# Designing an antibody Fv against S-adenosylmethionine decarboxylase proenzyme

The target is S-adenosylmethionine decarboxylase proenzyme from Alphaproteobacteria: MNEQKDLDFLIRKDGKTFAGIHLLIDFYQASNLTDKHLIEEALESAASAVNAKKIDICVHKFSQNHGVSGVITLAESHISIHTWPEIFFAAIDVFTCGKCKPHSCIDILKNYLEPSRIEIVERYRGLIA

The starting Fv, with heavy (HC) and light (LC) chains each numbered sequentially: VH: QVQLQQSGPRLVRPSQTLSLTCAISGDSVNSEGVIYSWIRQSPSRGLEWLGRTSVFFGPLNDYAVSVKSRITVNPDTSRNQFTLQLNSVTPEDTALYYCARFLIKEPIEYIWGQGTLVTVSS VL: QSALTQPASVSGSPGQSITISCTGTSSKKGRLHQVSWYQQHPDKAPKVLLYETDERPSGVSSRFSGSKSGNTASLTISGLQAEDQADYHCSSGGNGRVEVFGGGTKLTVL

Structure prediction before any mutation:
């Protein structure tokens, strides 16, 4: 009864219950893919937009191609990015629980990285019932 | 060491197509981490980026808005070169045209061709 | 007009340090992220001095340094020499995606 409220972080869709939702986001012909500090700011802004609490953030810039890989860990969630500046491409994933709004970060990330085309794949994860 | 050699006409009549070639030696045009660009220079406009191609994943082209309707950049892996075609030229297209190769992986290398002065007039 | 503003000319004496500024003009397309700097002598192609705002390619003297604060990037030339007399261009567009140039700065060494 009232203890079922402790599971409100779950996602209910079409009569099924899932642990989370995962957005796989591809940015094509994107900009700013070598800027470590801007990408760190983008991840923090994305986390705020999805209404998730930041736990930690790790961002690394590779010396070979100046690409950036970053992960912001969130309460029961995460957002990550990996950039390939040499092909103008960024791979982003957004994994959140039922209390979050993962789609709310898409326009935020677009403003930071300015892609010409995006592709999004949505997956519900952790089927329970 | 990588070198760029430009070739093409120095005089083009208005309304015709300007075609320039940039040949690459010392590396392949489809190498990973390389961006090829055309940039022109005139006294009135300074340096002006026209377009670029990146060939590794197949041609990924992007063009300046000011010329987008008239420009094509064509990589040619068999001849190890890339070309500029600018259609419907006017005297305002008179400029010194440069090709450039920007290697964005270590060791970083930004190389410009020698330049080709193109005059558009009757 | 260019979205990046440079002074039209600067001058200095041998041994001095000089700074050339490059300022974005709007928060949209003029937003200044990564900047490259090019030196161009008369009748020569531009030569890169700095990329990614402050990185110096092999073979470029450590007398050339770069920085950025807010929407303004700066090229500093220390220990000015006669051969530094040239035109200097900034550009925005990191990672080899050079799309916008400043108007150029003529440096005169007196």
């Amino acid at each position: 009864m009232n203890e079922q409220k402790d599971l409100d972080f779950l996602i209910r869709k079409d009569g099924k219950t899932f642990a989370g939702i995962h957005l796989l986001i591809d940015f094509y012909q994107a900009s700013n893919l070598t800027d470590k500090h801007l990408i760190e700011e983008a991840l923090e802004s994305a986390a705020s937009a999805v209404n998730a609490k930041k736990i930690d953030i790790c961002v690394h810039k590779f010396s070979q191609n100046h690409g950036v890989s970053g992960v912001i860990t969130l309460a029961e969630s995460h957002i990550s990015i990996h950039t390939w500046p040499e092909i103008f491409f960024a791979a982003i994933d957004v994994f959140t629980c039922g209390k979050c709004k993962p789609h709310s970060c898409i326009d935020i990330l677009k403003n930071y990285l300015e892609p010409s085309r995006i592709e999004i794949v949505e997956r519900y994860r952790g089927l329970i019932a | 060491q990588v070198q760029l050699q430009q070739s093409g006409p120095r005089l083009v009549r208005p309304s015709q197509t300007l075609s320039l070639t940039c040949a690459i030696s010392g590396d392949s045009v489809n190498s990973e981490g390389v961006i090829y660009s055309w940039i022109r220079q005139s006294p009135s406009r300074g340096l002006e980026w026209l377009g670029r191609t990146s060939v590794f994943f197949g041609p990924l082209n992007d063009y300046a808005v000011s010329v987008k309707s008239r420009i094509t950049v064509n990589p040619d892996t068999s001849r190890n070169q890339f070309t500029l075609q600018l259609n419907s030229v006017t005297p305002e297209d008179t400029a010194l045209y440069y090709c450039a190769r920007f290697l964005i992986k270590e060791p970083i290398e930004y190389i410009w061709g020698q330049g080709t002065l193109v005059t558009v007039s009757s | 007009q260019s979205a990046l503003t440079q002074p039209a000319s600067v001058s200095g004496s041998p041994g001095q340090s000089i700074t050339i500024s490059c300022t974005g003009t709007s928060s949209k397309k003029g937003r200044l992220h990564q900047v490259s700097w090019y030196q161009q002598h008369p009748d020569k192609a531009p030569k890169v001095l700095l990329y990614e705002t402050d990185e110096r390619p092999s073979g470029v003297s450590s007398r050339f340094s770069g920085s950025k604060s807010g929407n303004t990037a700066s090229l500093t030339i220390s220990g000015l020499q006669a051969e530094d007399q040239a035109d200097y261009h900034c550009s925005s567009g990191g990672n080899g995606r050079v799309e916008v140039f400043g108007g150029g700065t003529k440096l005169t060494v007196l």

All structures and binding outcomes here are computed predictions, not measurements.

## Trial 1: LC R97D

LC Arg97, in CDR-L3, hydrogen-bonds to the backbone of target Ala30 and rests against target Phe88. Swapping it for aspartate is expected to reduce affinity, so the starting Fv remains the working design. The variant cannot be placed reliably on the target; perhaps the short acid cannot replace arginine's contacts.

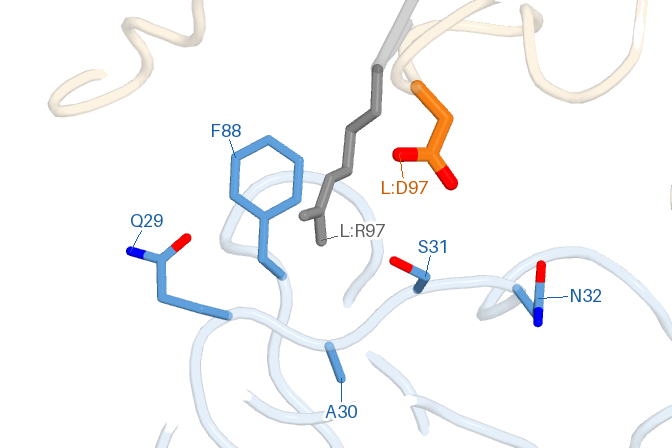
LC R97D near target Ala30 and Phe88, with the old side chain gray, the new one orange and target residues blue. Dashes in these pictures mark polar contacts in a single prediction; the text goes by what most predictions agree on, which may be fewer bonds.

## Trial 2: LC K29R and LC R97D

The same charge reversal at LC Arg97 comes with a swap at LC Lys29, a CDR-L1 residue without a stable target contact. Predicted affinity falls, and both are dropped. The binding position is again uncertain, suggesting that K29R does not compensate for R97D.

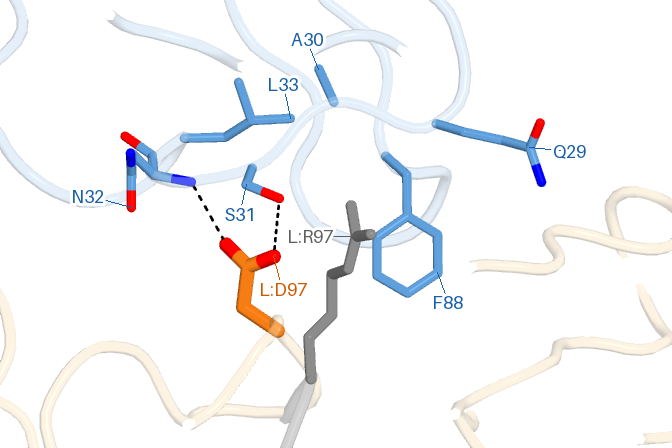
LC R97D beside target residues Gln29 to Leu33 and Phe88.

## Trial 3: LC K29R

Here LC Lys29 alone becomes arginine. Affinity is expected to stay about level, and lysine is retained. Neither side chain engages the target steadily and both are positive, which probably explains the indifference.

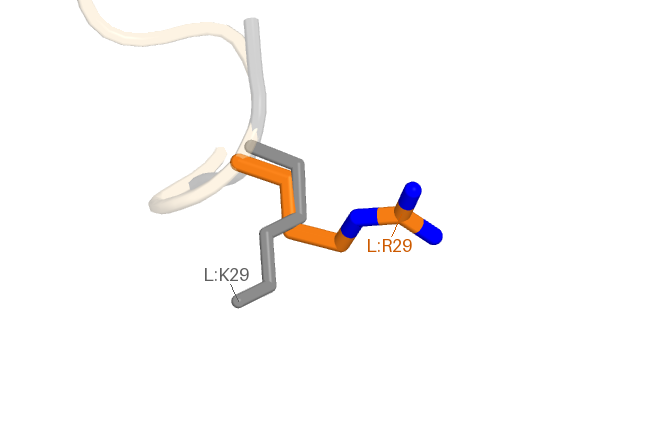
LC K29R, with no target residue near enough to draw.

## Trial 4: HC S54A and LC R97D

HC Ser54, in CDR-H2, hydrogen-bonds to the backbone of target Glu86, while LC Arg97 touches target Ala30 and Phe88. Replacing both is expected to enhance affinity greatly, and this becomes the working design.

HC Ala54 packs against target Phe88, and LC Asp97 lies against target Ser31 and bonds to the Asn32 backbone. HC Arg52 now bonds to the target Ala30 backbone, HC Leu60 meets target Phe88, and HC Ile104 meets target His66. HC Glu106 loses its backbone bond to target Gln64.

Alanine plausibly lets the HC settle onto the surface that LC Arg97 vacates. S54A rescues the Asp97 design of trial 1, but its effect without Asp97 is unknown.

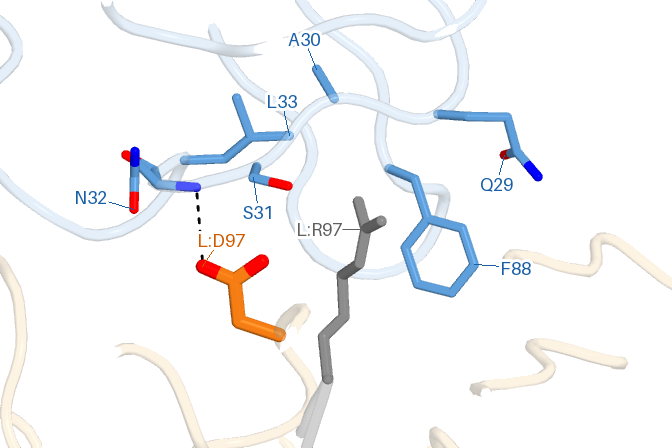
LC R97D among target Ala30, Ser31, Asn32 and Phe88.

## Trial 5: HC I104L and LC G96S

HC Ile104, in CDR-H3, packs against target Asn65, His66 and Pro85; LC Gly96, in CDR-L3, grazes target Phe88. The pair leaves expected affinity essentially unchanged and is not kept. HC Leu104 covers target His66, Pro85 and Glu86, while LC Ser96 only brushes target Thr34 and Phe88. Leucine seems to supply much the same nonpolar surface as isoleucine.

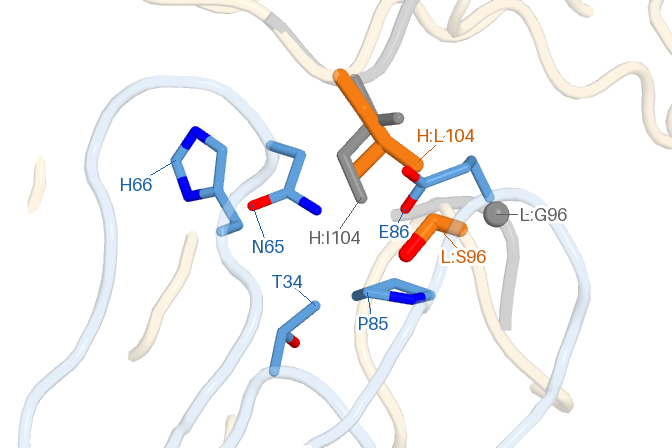
HC I104L and LC G96S with target Thr34, Asn65, His66, Pro85 and Glu86.

## Trial 6: HC T53W and LC E52N

HC Thr53, in CDR-H2, lightly touches target Phe88. LC Glu52, in CDR-L2, forms a salt bridge with target Lys61 and a hydrogen bond with target His66. These swaps are expected to reduce affinity sharply, so the working design stands.

No dependable complex emerges. Neutral asparagine cannot keep the salt bridge, and tryptophan may crowd CDR-H2, but their effects cannot be separated.

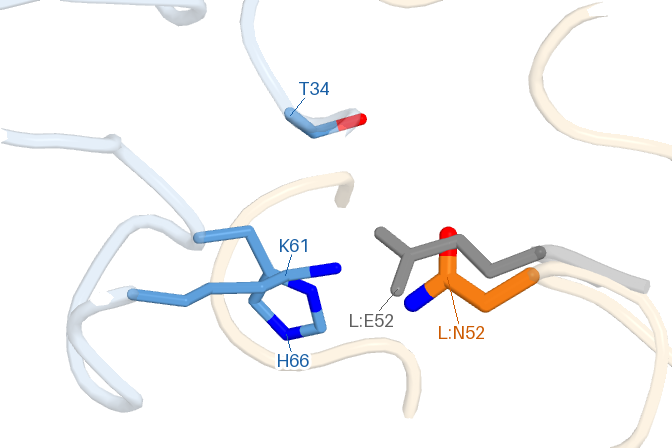
LC E52N with target Thr34, Lys61 and His66, the variant overlaid on the earlier design's pose.

## Trial 7: LC D97N

LC Asp97, which touches target Ser31 and bonds to the Asn32 backbone, becomes its neutral amide counterpart. Reduced affinity is expected, and aspartate stays. LC Asn97 keeps the backbone bond but loses the packing on target Ser31. Since the side chains are similar in size, the carboxylate itself probably matters.

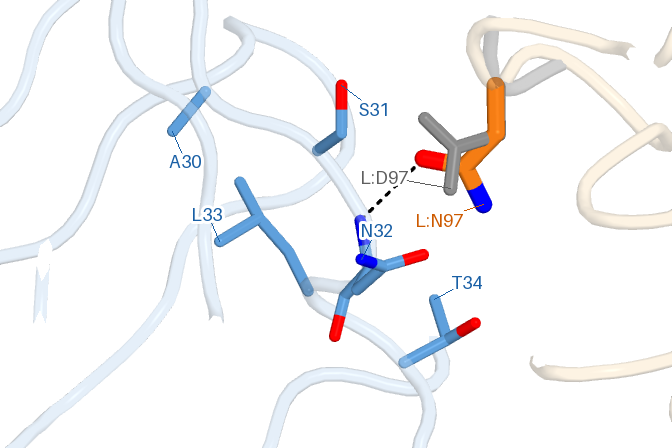
LC D97N alongside target residues Ala30 to Thr34.

## Trial 8: LC D97L

Leucine now replaces LC Asp97 beside target Ser31 and Asn32. Expected affinity drops steeply, and the swap is rejected.

LC Leu97 packs against target Phe88 instead, and the Fv shifts. HC Lys105 and Glu106 gain contacts with target Asn65 and Gln64, but HC Arg52, Leu60 and Asn61 lose theirs with target Ala30, Ile87 and Gln29, respectively. Leucine's side chain cannot hydrogen-bond, so it likely removes an anchor that also positions CDR-H2.

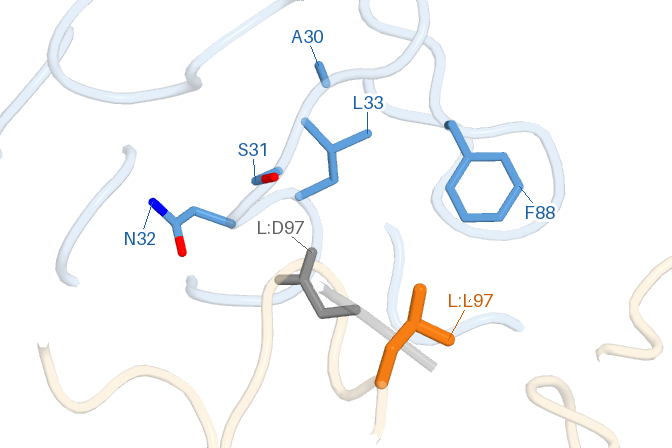
LC D97L with target Ser31, Asn32 and Phe88.

## Trial 9: LC V98R

LC Val98, in CDR-L3, sits against target Ser31. Arginine here is expected to enhance affinity and joins the working design. It preserves that packing and adds hydrogen bonds to target Ser116 and the backbones of target Gln29 and Glu114. Its length and hydrogen-donating tip apparently engage polar groups that valine cannot.

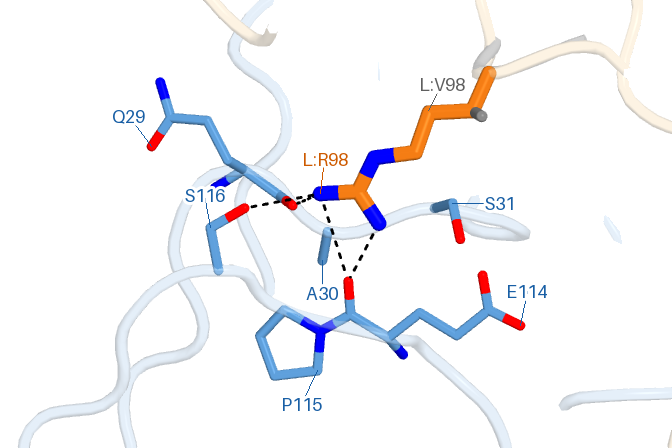
LC V98R with target Gln29, Ser31, Glu114 and Ser116.

## Trial 10: HC I108L and LC H33Y

HC Ile108, in CDR-H3, contacts target His66, and LC His33, in CDR-L1, contacts target Leu38. Little change in affinity is predicted, so neither swap is adopted. Each new residue keeps its predecessor's partner, presumably because one stays aliphatic and the other aromatic.

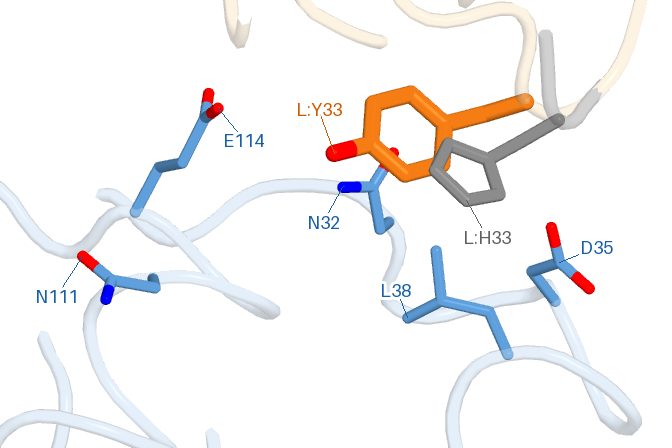
LC H33Y near target Asn32, Asp35 and Leu38.

## Trial 11: HC E106N and LC D97L

HC Glu106, in CDR-H3, hydrogen-bonds to target His66, while LC Asp97 engages target Ser31 and Asn32. Together the swaps are expected to reduce affinity severely, and both are discarded.

HC Asn106 merely skims target Ser63, Gln64 and His66, and LC Leu97 again turns to target Phe88. HC Arg52 trades target Ala30 for Gln29, HC Asp62 leaves target Gln29 and Phe88, and HC Lys105 gains a backbone bond to target His66. Given trial 8, D97L could account for the loss, leaving the cost of E106N unknown.

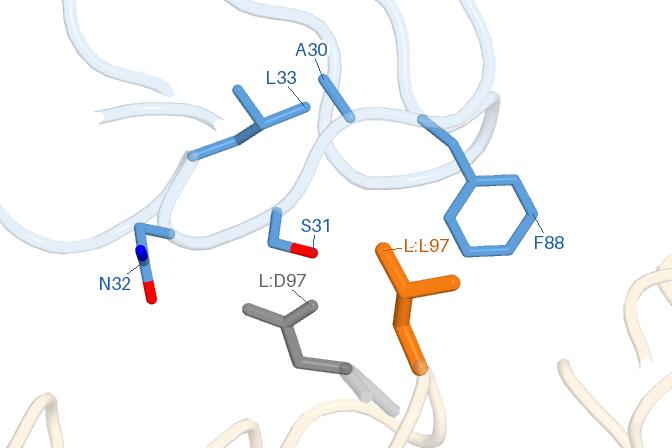
LC D97L beside target residues Ala30 to Leu33 and Phe88.

## Trial 12: HC L60S and HC I104D

HC Leu60, in CDR-H2, covers target Ile87 and Phe88; HC Ile104 lies against target Asn65, His66, Pro85 and Glu86. Making both polar lowers predicted affinity, so the working design is unchanged.

HC Ser60 retains only target Phe88, and HC Asp104 only target His66, through packing and a backbone hydrogen bond. HC Phe57 picks up target Glu86, but LC Arg31, His33 and Gln34 lose contacts with target Glu41, Leu38 and Asp35, respectively. Lost nonpolar packing is a likely cause, though either swap could be responsible.

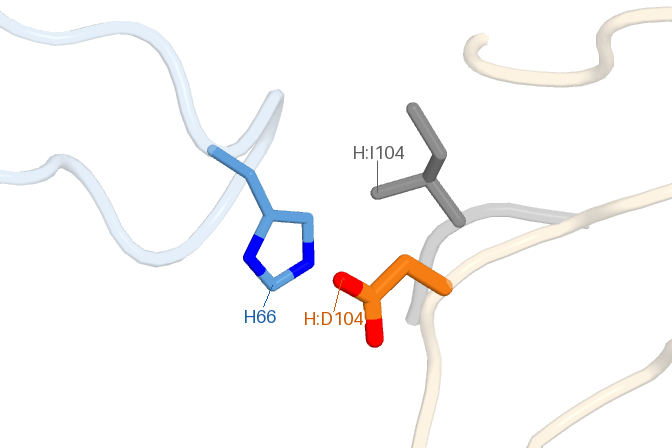
HC I104D at target His66, with the old binder overlaid on the new pose.

## Trial 13: LC H33Y

LC His33, which leans on target Leu38, now becomes tyrosine on its own. Expected affinity holds roughly steady, and histidine remains. LC Tyr33 keeps that contact and also packs against and hydrogen-bonds to target Glu41. The contacts do not explain why this brings no gain.

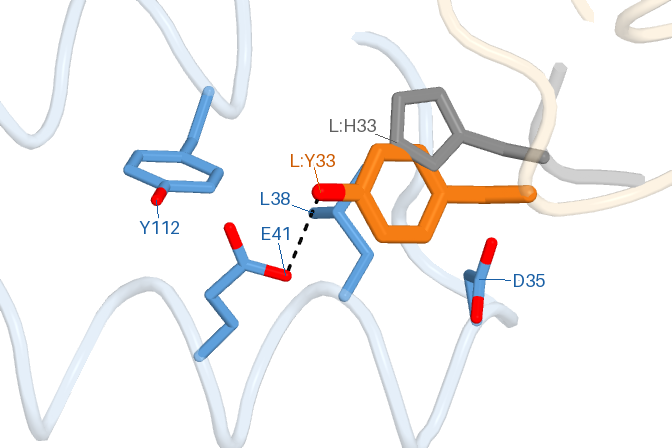
LC H33Y with target Asp35, Leu38, Glu41 and Tyr112.

## Trial 14: HC K105E

HC Lys105, in CDR-H3, has only glancing contact with target Gln64 and His66. Reversing its charge is expected to leave affinity much as it is, and the swap is not kept. HC Glu105 just brushes target Gln64, so this side chain probably contributes little with either charge.

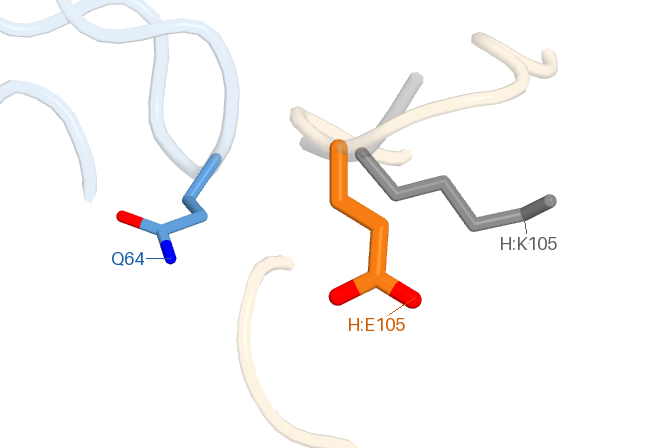
HC K105E next to target Gln64.

## The final design

The best design comes from trial 9 and carries HC S54A, LC R97D and LC V98R. Its interface is confidently modelled, and its expected affinity is far above that of the starting Fv.

Final sequences: VH: QVQLQQSGPRLVRPSQTLSLTCAISGDSVNSEGVIYSWIRQSPSRGLEWLGRTAVFFGPLNDYAVSVKSRITVNPDTSRNQFTLQLNSVTPEDTALYYCARFLIKEPIEYIWGQGTLVTVSS VL: QSALTQPASVSGSPGQSITISCTGTSSKKGRLHQVSWYQQHPDKAPKVLLYETDERPSGVSSRFSGSKSGNTASLTISGLQAEDQADYHCSSGGNGDREVFGGGTKLTVL

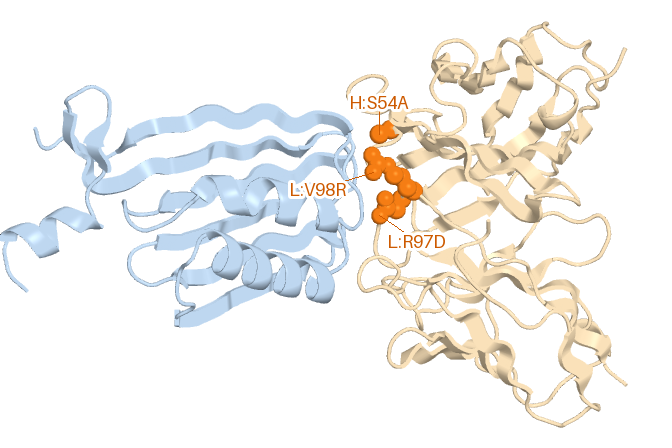
The whole final complex, with the target pale blue, the binder pale orange and side chains that differ from the start as orange spheres.

## What this target wants

Along the target loop from Gln29 to Asn32, the predictions favor polar side chains that bond to the backbone: LC Asp97, LC Arg98 and HC Arg52. LC Arg98 also reaches target Glu114 and Ser116. LC Asp97 is favored with HC Ala54 but not with Ser54, so those choices belong together.

Around target Ile87 and Phe88, the preferred model has nonpolar packing from HC Ile35, Ala54, Phe57 and Leu60. Near target His66, it places aliphatic residues at HC 104 and 108, where leucine appears as acceptable as isoleucine. HC Glu106 and LC Glu52 hydrogen-bond to that histidine, and salt bridges join LC Glu52 to target Lys61 and LC Arg31 to target Glu41, though none of these residues is tested alone.

The predictions disfavor asparagine and especially leucine at LC 97, the polar pair HC L60S and I104D, and HC T53W combined with LC E52N. The swaps tried at LC 29, LC 33 and HC 105 make little predicted difference.